# Designing a minibinder against a clostridial cupin

The target is a cupin from Clostridia, possibly a single domain of the full protein.

Target sequence: MEIKNVNDSIVFNDNTFTKRVLFAANDVLSFVLNMKRGHVLPVHKHENTSLVMIVLSGGGEIQINDEVEKLTKGSVVYAKGEDDFSIPSVTEDMTIYVTISPNPTNQLYSKEIG

Starting binder, 74 residues: DTKEELKKMYKKLKKRIFKEIYKDGYKEPKKVKFVMKSNNYYWFLFELEDGDRVYVEYNAKSDKINVFPAEAIQ

The site consists mostly of target loops, including Asn15 to Phe17, Gly38 to His46, Pro88, Tyr109 and Ile113, along with strand residues such as Lys19. Nothing here is measured; every structure and outcome is a computed prediction.

## Candidate 1

Q: Is predicted binding better after E57D and A72Y?

A: No, it is worse. The binder's Tyr72 keeps the backbone hydrogen bond to target Lys19 and adds contacts with Leu108, Lys111 and Ile113. However, the shorter Asp57 loses Glu57's hydrogen bond to target Thr16, and binder Asn59 loses its bond to the target's Asn15 backbone. These losses may outweigh the added packing.

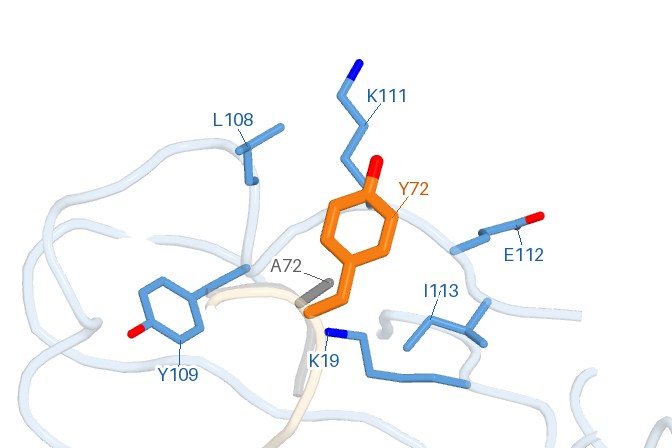
A72Y near target Lys19, Leu108 and Ile113, with the old side chain gray, the new one orange and target residues blue. In every panel, a dashed line is a polar contact in that particular model; the text follows the consensus of the predictions, so the two can differ.

## Candidate 2

Q: What would you expect from applying W43M, I73S and Q74L?

A: Expect much weaker binding. In the starting binder, Trp43 rests against target Phe17 and Pro42, Ile73 against target Pro42 and His44, and Gln74 against target Phe31, His46 and Ile100. The candidate cannot be placed reliably, so lost nonpolar packing is only a possible cause.

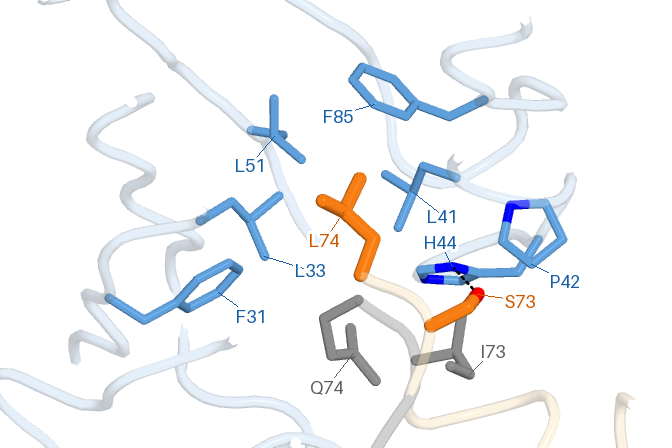
Q74L and I73S near target Phe31, Pro42 and His44.

## Candidate 3

Q: Do W43I and Y55N leave predicted binding better or worse than the running best?

A: Far worse. Both original binder rings lie against target Pro42, and Tyr55 also hydrogen-bonds to the target's Val43 backbone. Smaller side chains plausibly leave the proline uncovered, though there is no dependable model of the complex.

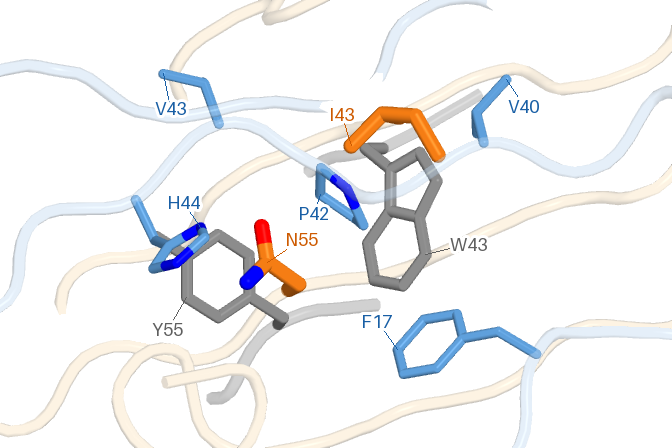
W43I and Y55N near target Phe17, Pro42 and Val43.

## Candidate 4

Q: Is the candidate with S62P, F68T and E71L predicted to bind worse than the running best?

A: Yes, it is worse. Binder Pro62 lacks the hydroxyl that bonds Ser62 to target Asn15. Thr68 still meets target Ile113, and Leu71 reaches target Asn106 and Leu108 as well as Tyr109. That gain apparently fails to offset the missing bond and lost contacts at target Val43 and His46.

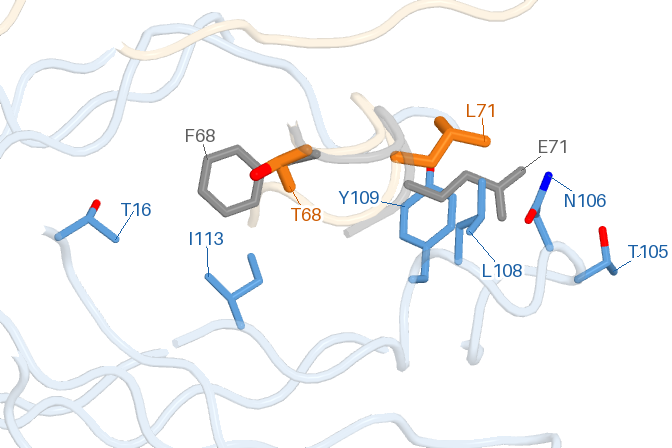
E71L and F68T near target Leu108, Tyr109 and Ile113.

## Candidate 5

Q: Is modelled binding better after Y55I, S62Q and E71Y?

A: No, it is far worse. Isoleucine cannot reproduce binder Tyr55's hydrogen bond to the target's Val43 backbone, and the other mutations alter the partners of target Asn15 and Tyr109. With no trustworthy placement, the cause remains open.

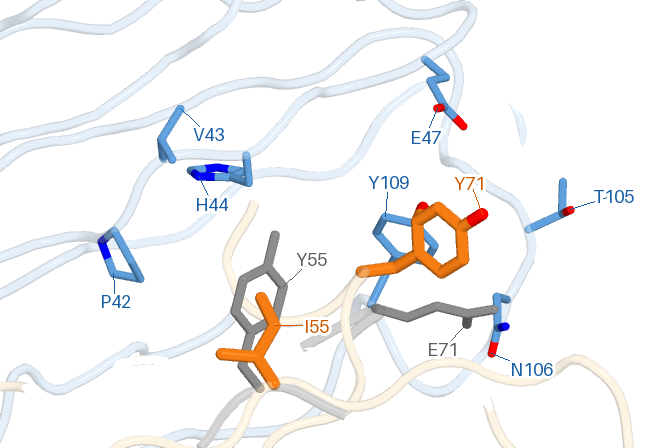
E71Y and Y55I near target Pro42, Val43 and Tyr109.

## Candidate 6

Q: What would you expect if the binder carried W43F, E57Q and N66V?

A: Expect stronger binding, probably. Binder Phe43 stays on target Pro42 while trading Phe17 for Val40, and binder Phe68 and Ile73 now cover that Phe17. Gln57 keeps the bond to target Thr16 and adds one to the Asn15 backbone, plausibly because an amide can donate hydrogen bonds. Val66 settles against target Thr16, which Asn66 only grazes. Any of these may help, and all three carry forward into the new running best.

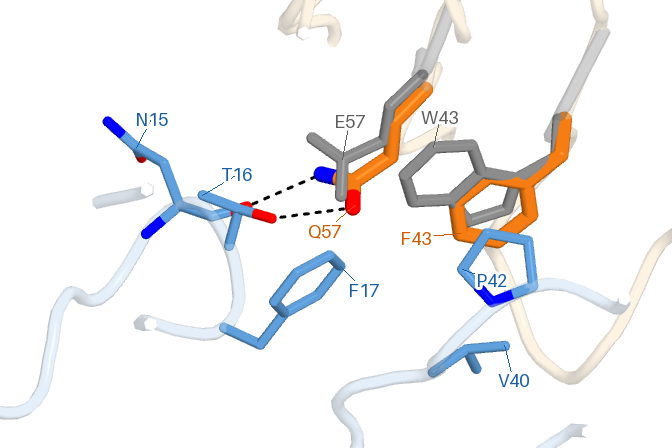
W43F and E57Q near target Asn15, Thr16, Val40 and Pro42.

## Candidate 7

Q: Do M36S, S38T and F68T make computed binding better or worse?

A: Far worse. Binder Ser36 hardly reaches target Pro42 and Val43, which Met36 covers. Thr38 loses serine's hydrogen bond to the target's Pro88 backbone, and Thr68 meets target Ile113 instead of Phe17. Thinner packing and the missing bond probably both matter.

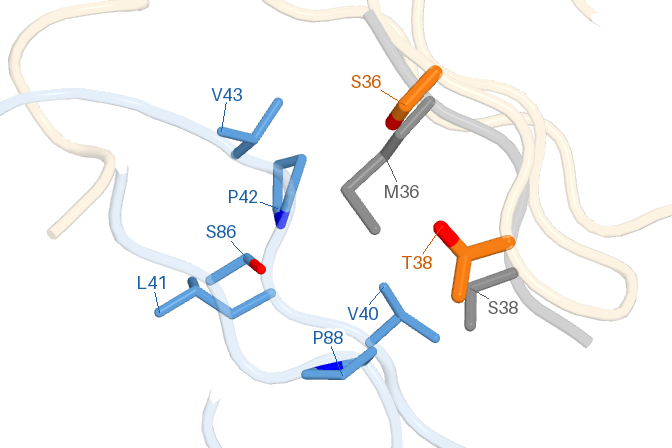
M36S and S38T near target Pro42, Val43 and Pro88.

## Candidate 8

Q: Is the candidate with K64I and I73L predicted to bind worse than the running best?

A: No, it is better. Binder Ile64 replaces lysine's hydrogen bond to target Asn15 with packing. Leu73 loses target Leu41 but keeps Phe17, Pro42 and His44, and its backbone now bonds to His44. Leucine's different branching may let the loop seat better, though neither mutation is tested alone. Both join the running best.

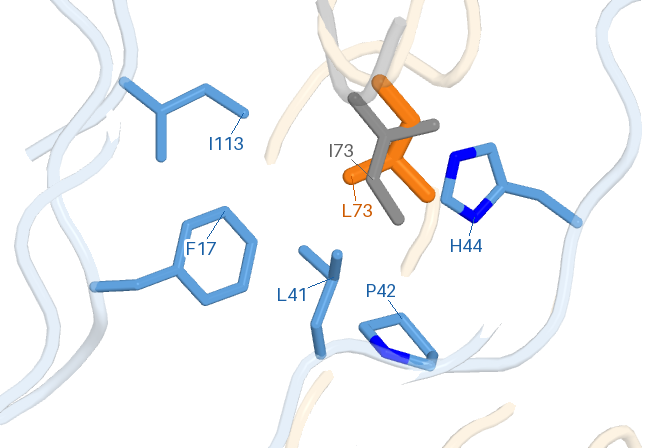
I73L near target Phe17, Pro42 and His44.

## Candidate 9

Q: Is predicted binding better after S38Y, Y41S and F68M?

A: No, it is much worse. In the running best, Ser38 bonds to the target's Pro88 backbone, Tyr41 covers target His39 and Val40, and Phe68 covers target Phe17 and Ile113. The candidate has no convincing bound arrangement, perhaps because all three supports change together.

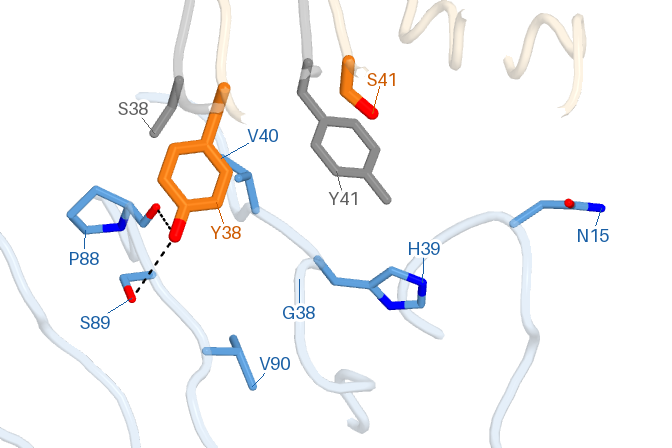
S38Y and Y41S near target His39, Val40 and Pro88.

## Candidate 10

Q: What would you expect from Y41Q, F43W and L73F?

A: Weaker binding is likely. Binder Gln41 gives up tyrosine's contact with target His39 and bonds to the Gly38 backbone. Trp43 keeps the same partners, while Phe73 adds target Leu41 and moves its backbone bond from His44 to His46. Binder Gln57 loses its hydrogen bonds, suggesting that the bulkier residues shift the fit.

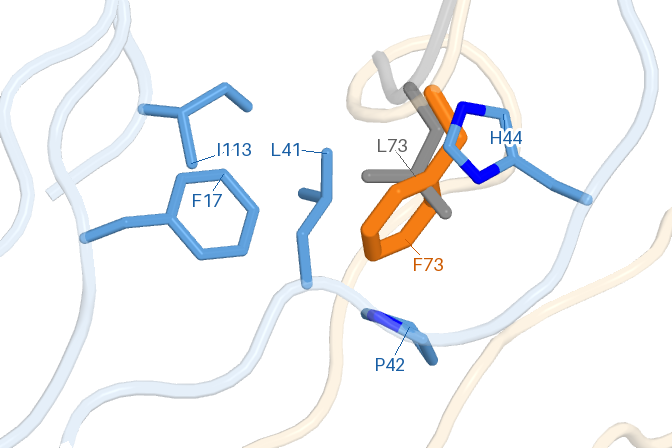
L73F near target Phe17, Leu41 and His44.

## Candidate 11

Q: Do S38F and F43L leave modelled binding better or worse?

A: Far worse. The binder loses the Ser38 hydroxyl that bonds to the target's Pro88 backbone and the Phe43 ring that lies on target Val40 and Pro42. Either loss could be responsible, but the new placement is too uncertain to tell.

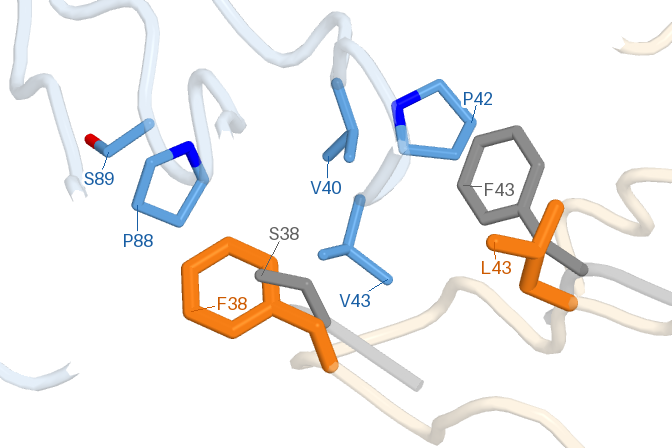
S38F and F43L near target Val40, Pro42 and Pro88.

## Candidate 12

Q: Is the candidate with M36I and L73Y expected to bind worse than the running best?

A: Yes, far worse. Binder Met36 and Leu73 both touch target Pro42, along with Val43 and His44 respectively. A branched isoleucine and a large, polar-tipped tyrosine may fit poorly there, although no reliable complex confirms this.

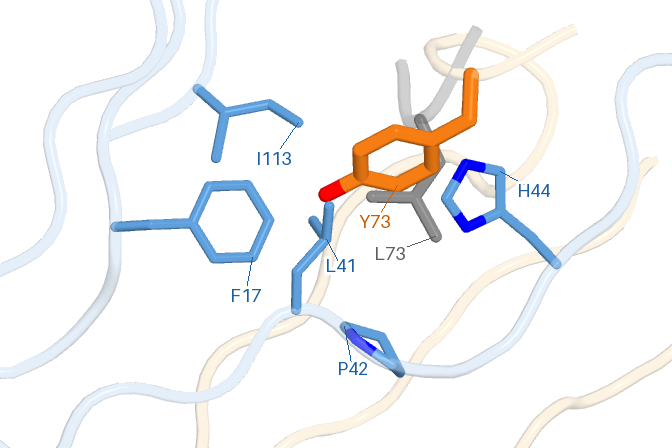
L73Y near target Phe17, Pro42 and His44.

## Candidate 13

Q: Is computed binding better after F68M, E71D and A72I?

A: No, it is worse. Binder Met68 keeps target Phe17 but loses Ile113. Asp71 meets target Leu108, whereas Glu71 only skims the surface, and Ile72 repeats alanine's contacts. Losing the ring that spans target Phe17 and Ile113 is a plausible cost.

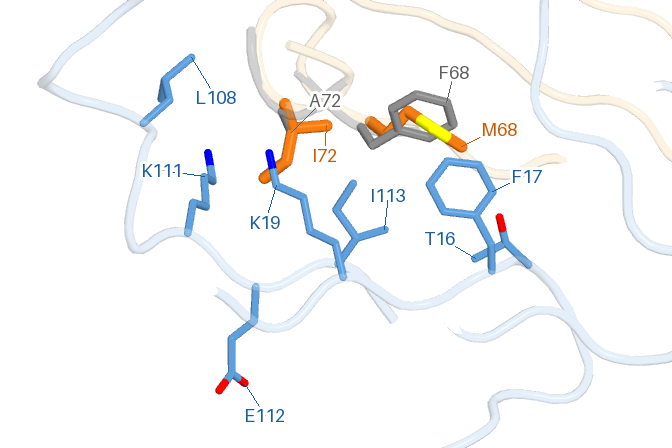
A72I and F68M near target Phe17, Lys19 and Ile113.

## Candidate 14

Q: What would you expect from applying S38A, F43W and F68I?

A: Expect far weaker binding. Binder Ala38 still touches target Val40 but has no hydroxyl for the Pro88 backbone. Ile68 loses target Phe17, while Trp43 moves from target Val40 to Phe17. The missing serine bond is a likely contributor, though it is not isolated.

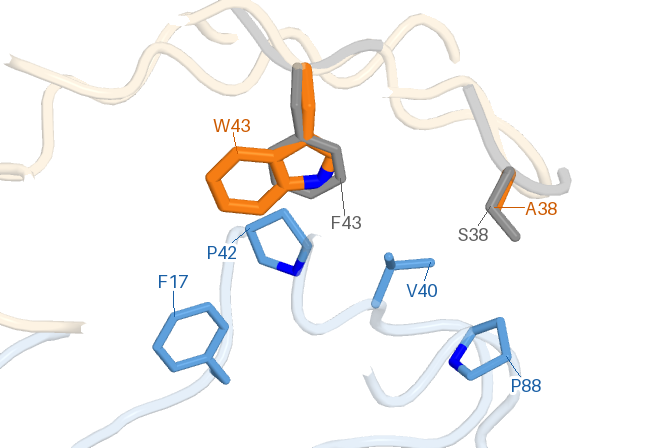
F43W and S38A near target Phe17, Val40 and Pro88.

## Candidate 15

Q: Do V35S, N39S and Q57R make predicted binding better or worse?

A: Much worse. Binder Val35 and Asn39 make only glancing contact, whereas Gln57 bonds to target Thr16 and the Asn15 backbone. The long, charged arginine is therefore the natural suspect, but the candidate cannot be positioned with confidence.

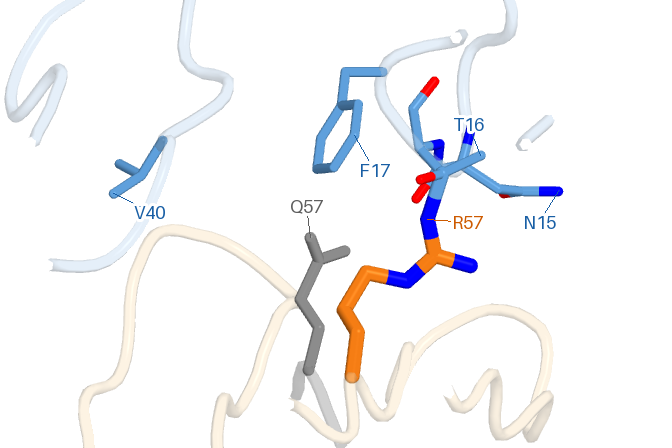
Q57R near target Asn15 and Thr16.

## Candidate 16

Q: Is the candidate with V35I, M36K and S38Y predicted to bind worse than the running best?

A: Yes, it is worse. Binder Ile35 remains marginal, and charged Lys36 abandons methionine's contacts with target Pro42 and Val43. Tyr38 spreads over target Val40, Pro42 and Pro88 and bonds to the backbone of Val43 instead of Pro88, which apparently does not compensate.

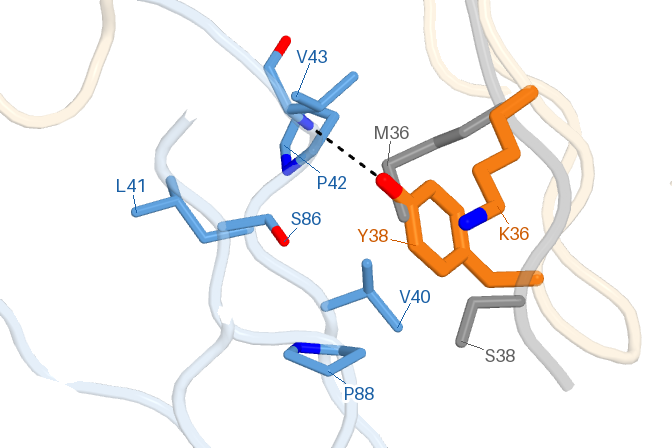
S38Y and M36K near target Pro42, Val43 and Pro88.

## Candidate 17

Q: Is modelled binding better after Y55Q, I64P and A72H?

A: No, it is far worse. The binder loses Tyr55's ring on target Pro42, gains bulk beside target Lys19, and takes a proline into the strand facing target Asn15. Proline often disrupts strands, but without a credible complex the explanation is tentative.

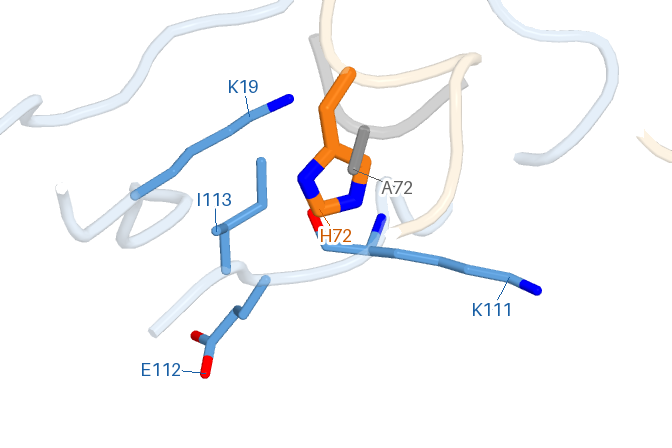
A72H near target Lys19 and Ile113, with the candidate laid onto the earlier design's pose.

## Candidate 18

Q: What would you expect if the binder carried D24N, L45K and S62T?

A: Expect stronger binding, probably. These binder positions lie in the first helix, the second strand and a loop, and none steadily touches the target before or after. Elsewhere, binder Pro69 gains contact with target Ile113, and binder Glu71 with target Tyr109. The contacts do not explain how this comes about. All three mutations join the running best.

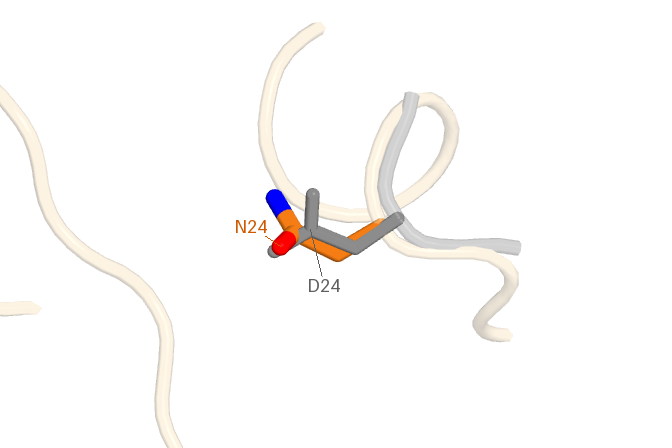
D24N, with no target residue close enough to be drawn.

## Candidate 19

Q: Do Y55E and L73V leave predicted binding better or worse than the running best?

A: Worse. Binder Glu55 still touches target Pro42 but puts a charge beside a nonpolar ring. Val73 keeps target Pro42 and His44, yet loses Phe17, Leu41 and the backbone bonds to His44 and His46. Valine is probably too short to fill this space.

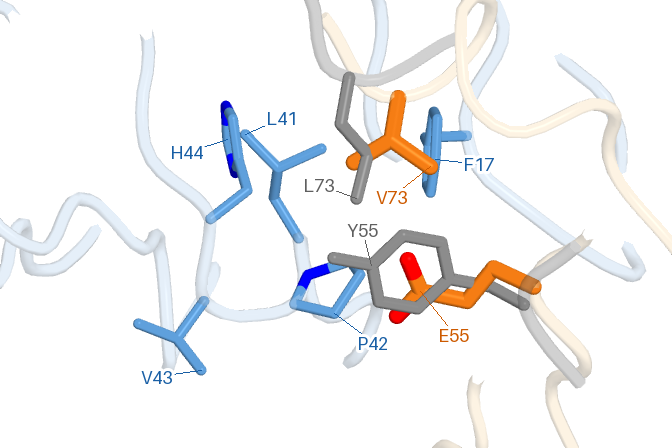
L73V and Y55E near target Phe17, Leu41, Pro42 and His44.

## What this target wants

The best design is candidate 18, predicted to bind far better than the start. It carries D24N, W43F, L45K, E57Q, S62T, K64I, N66V and I73L.

Final sequence: DTKEELKKMYKKLKKRIFKEIYKNGYKEPKKVKFVMKSNNYYFFKFELEDGDRVYVQYNAKTDIIVVFPAEALQ

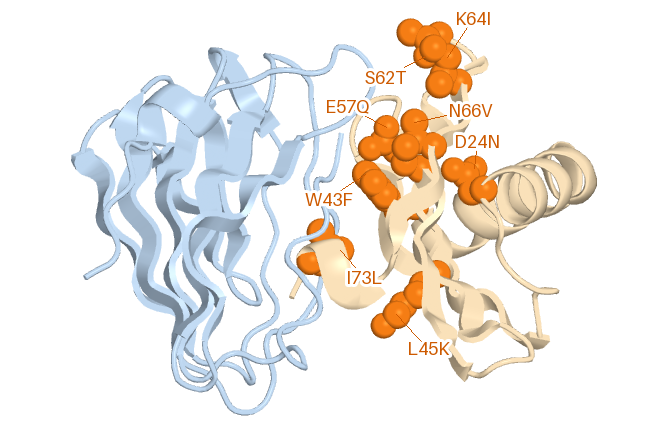
The final complex, with the target pale blue, the binder pale orange and side chains that differ from the start as orange spheres.

Because the mutations come in groups, preferences at single positions are inferences. The predictions favor nonpolar cover over the target's His39 to His44 loop, supplied by binder Met36, the aromatic Tyr41, Phe43 and Tyr55, and Leu73, whose backbone also bonds to the target. Binder Phe68 extends this cover to target Phe17.

They also favor neutral hydrogen-bonding groups, with binder Ser38 facing the target's Pro88 backbone and binder Gln57 facing target Asn15 and Thr16, where binder Ile64 and Val66 add packing.

The predictions argue against replacing binder Met36 or Ser38, removing the aromatic rings, changing the size of residue 73, or putting a charge at position 57. Extra contacts at the rim do not appear to make up for losing these central interactions.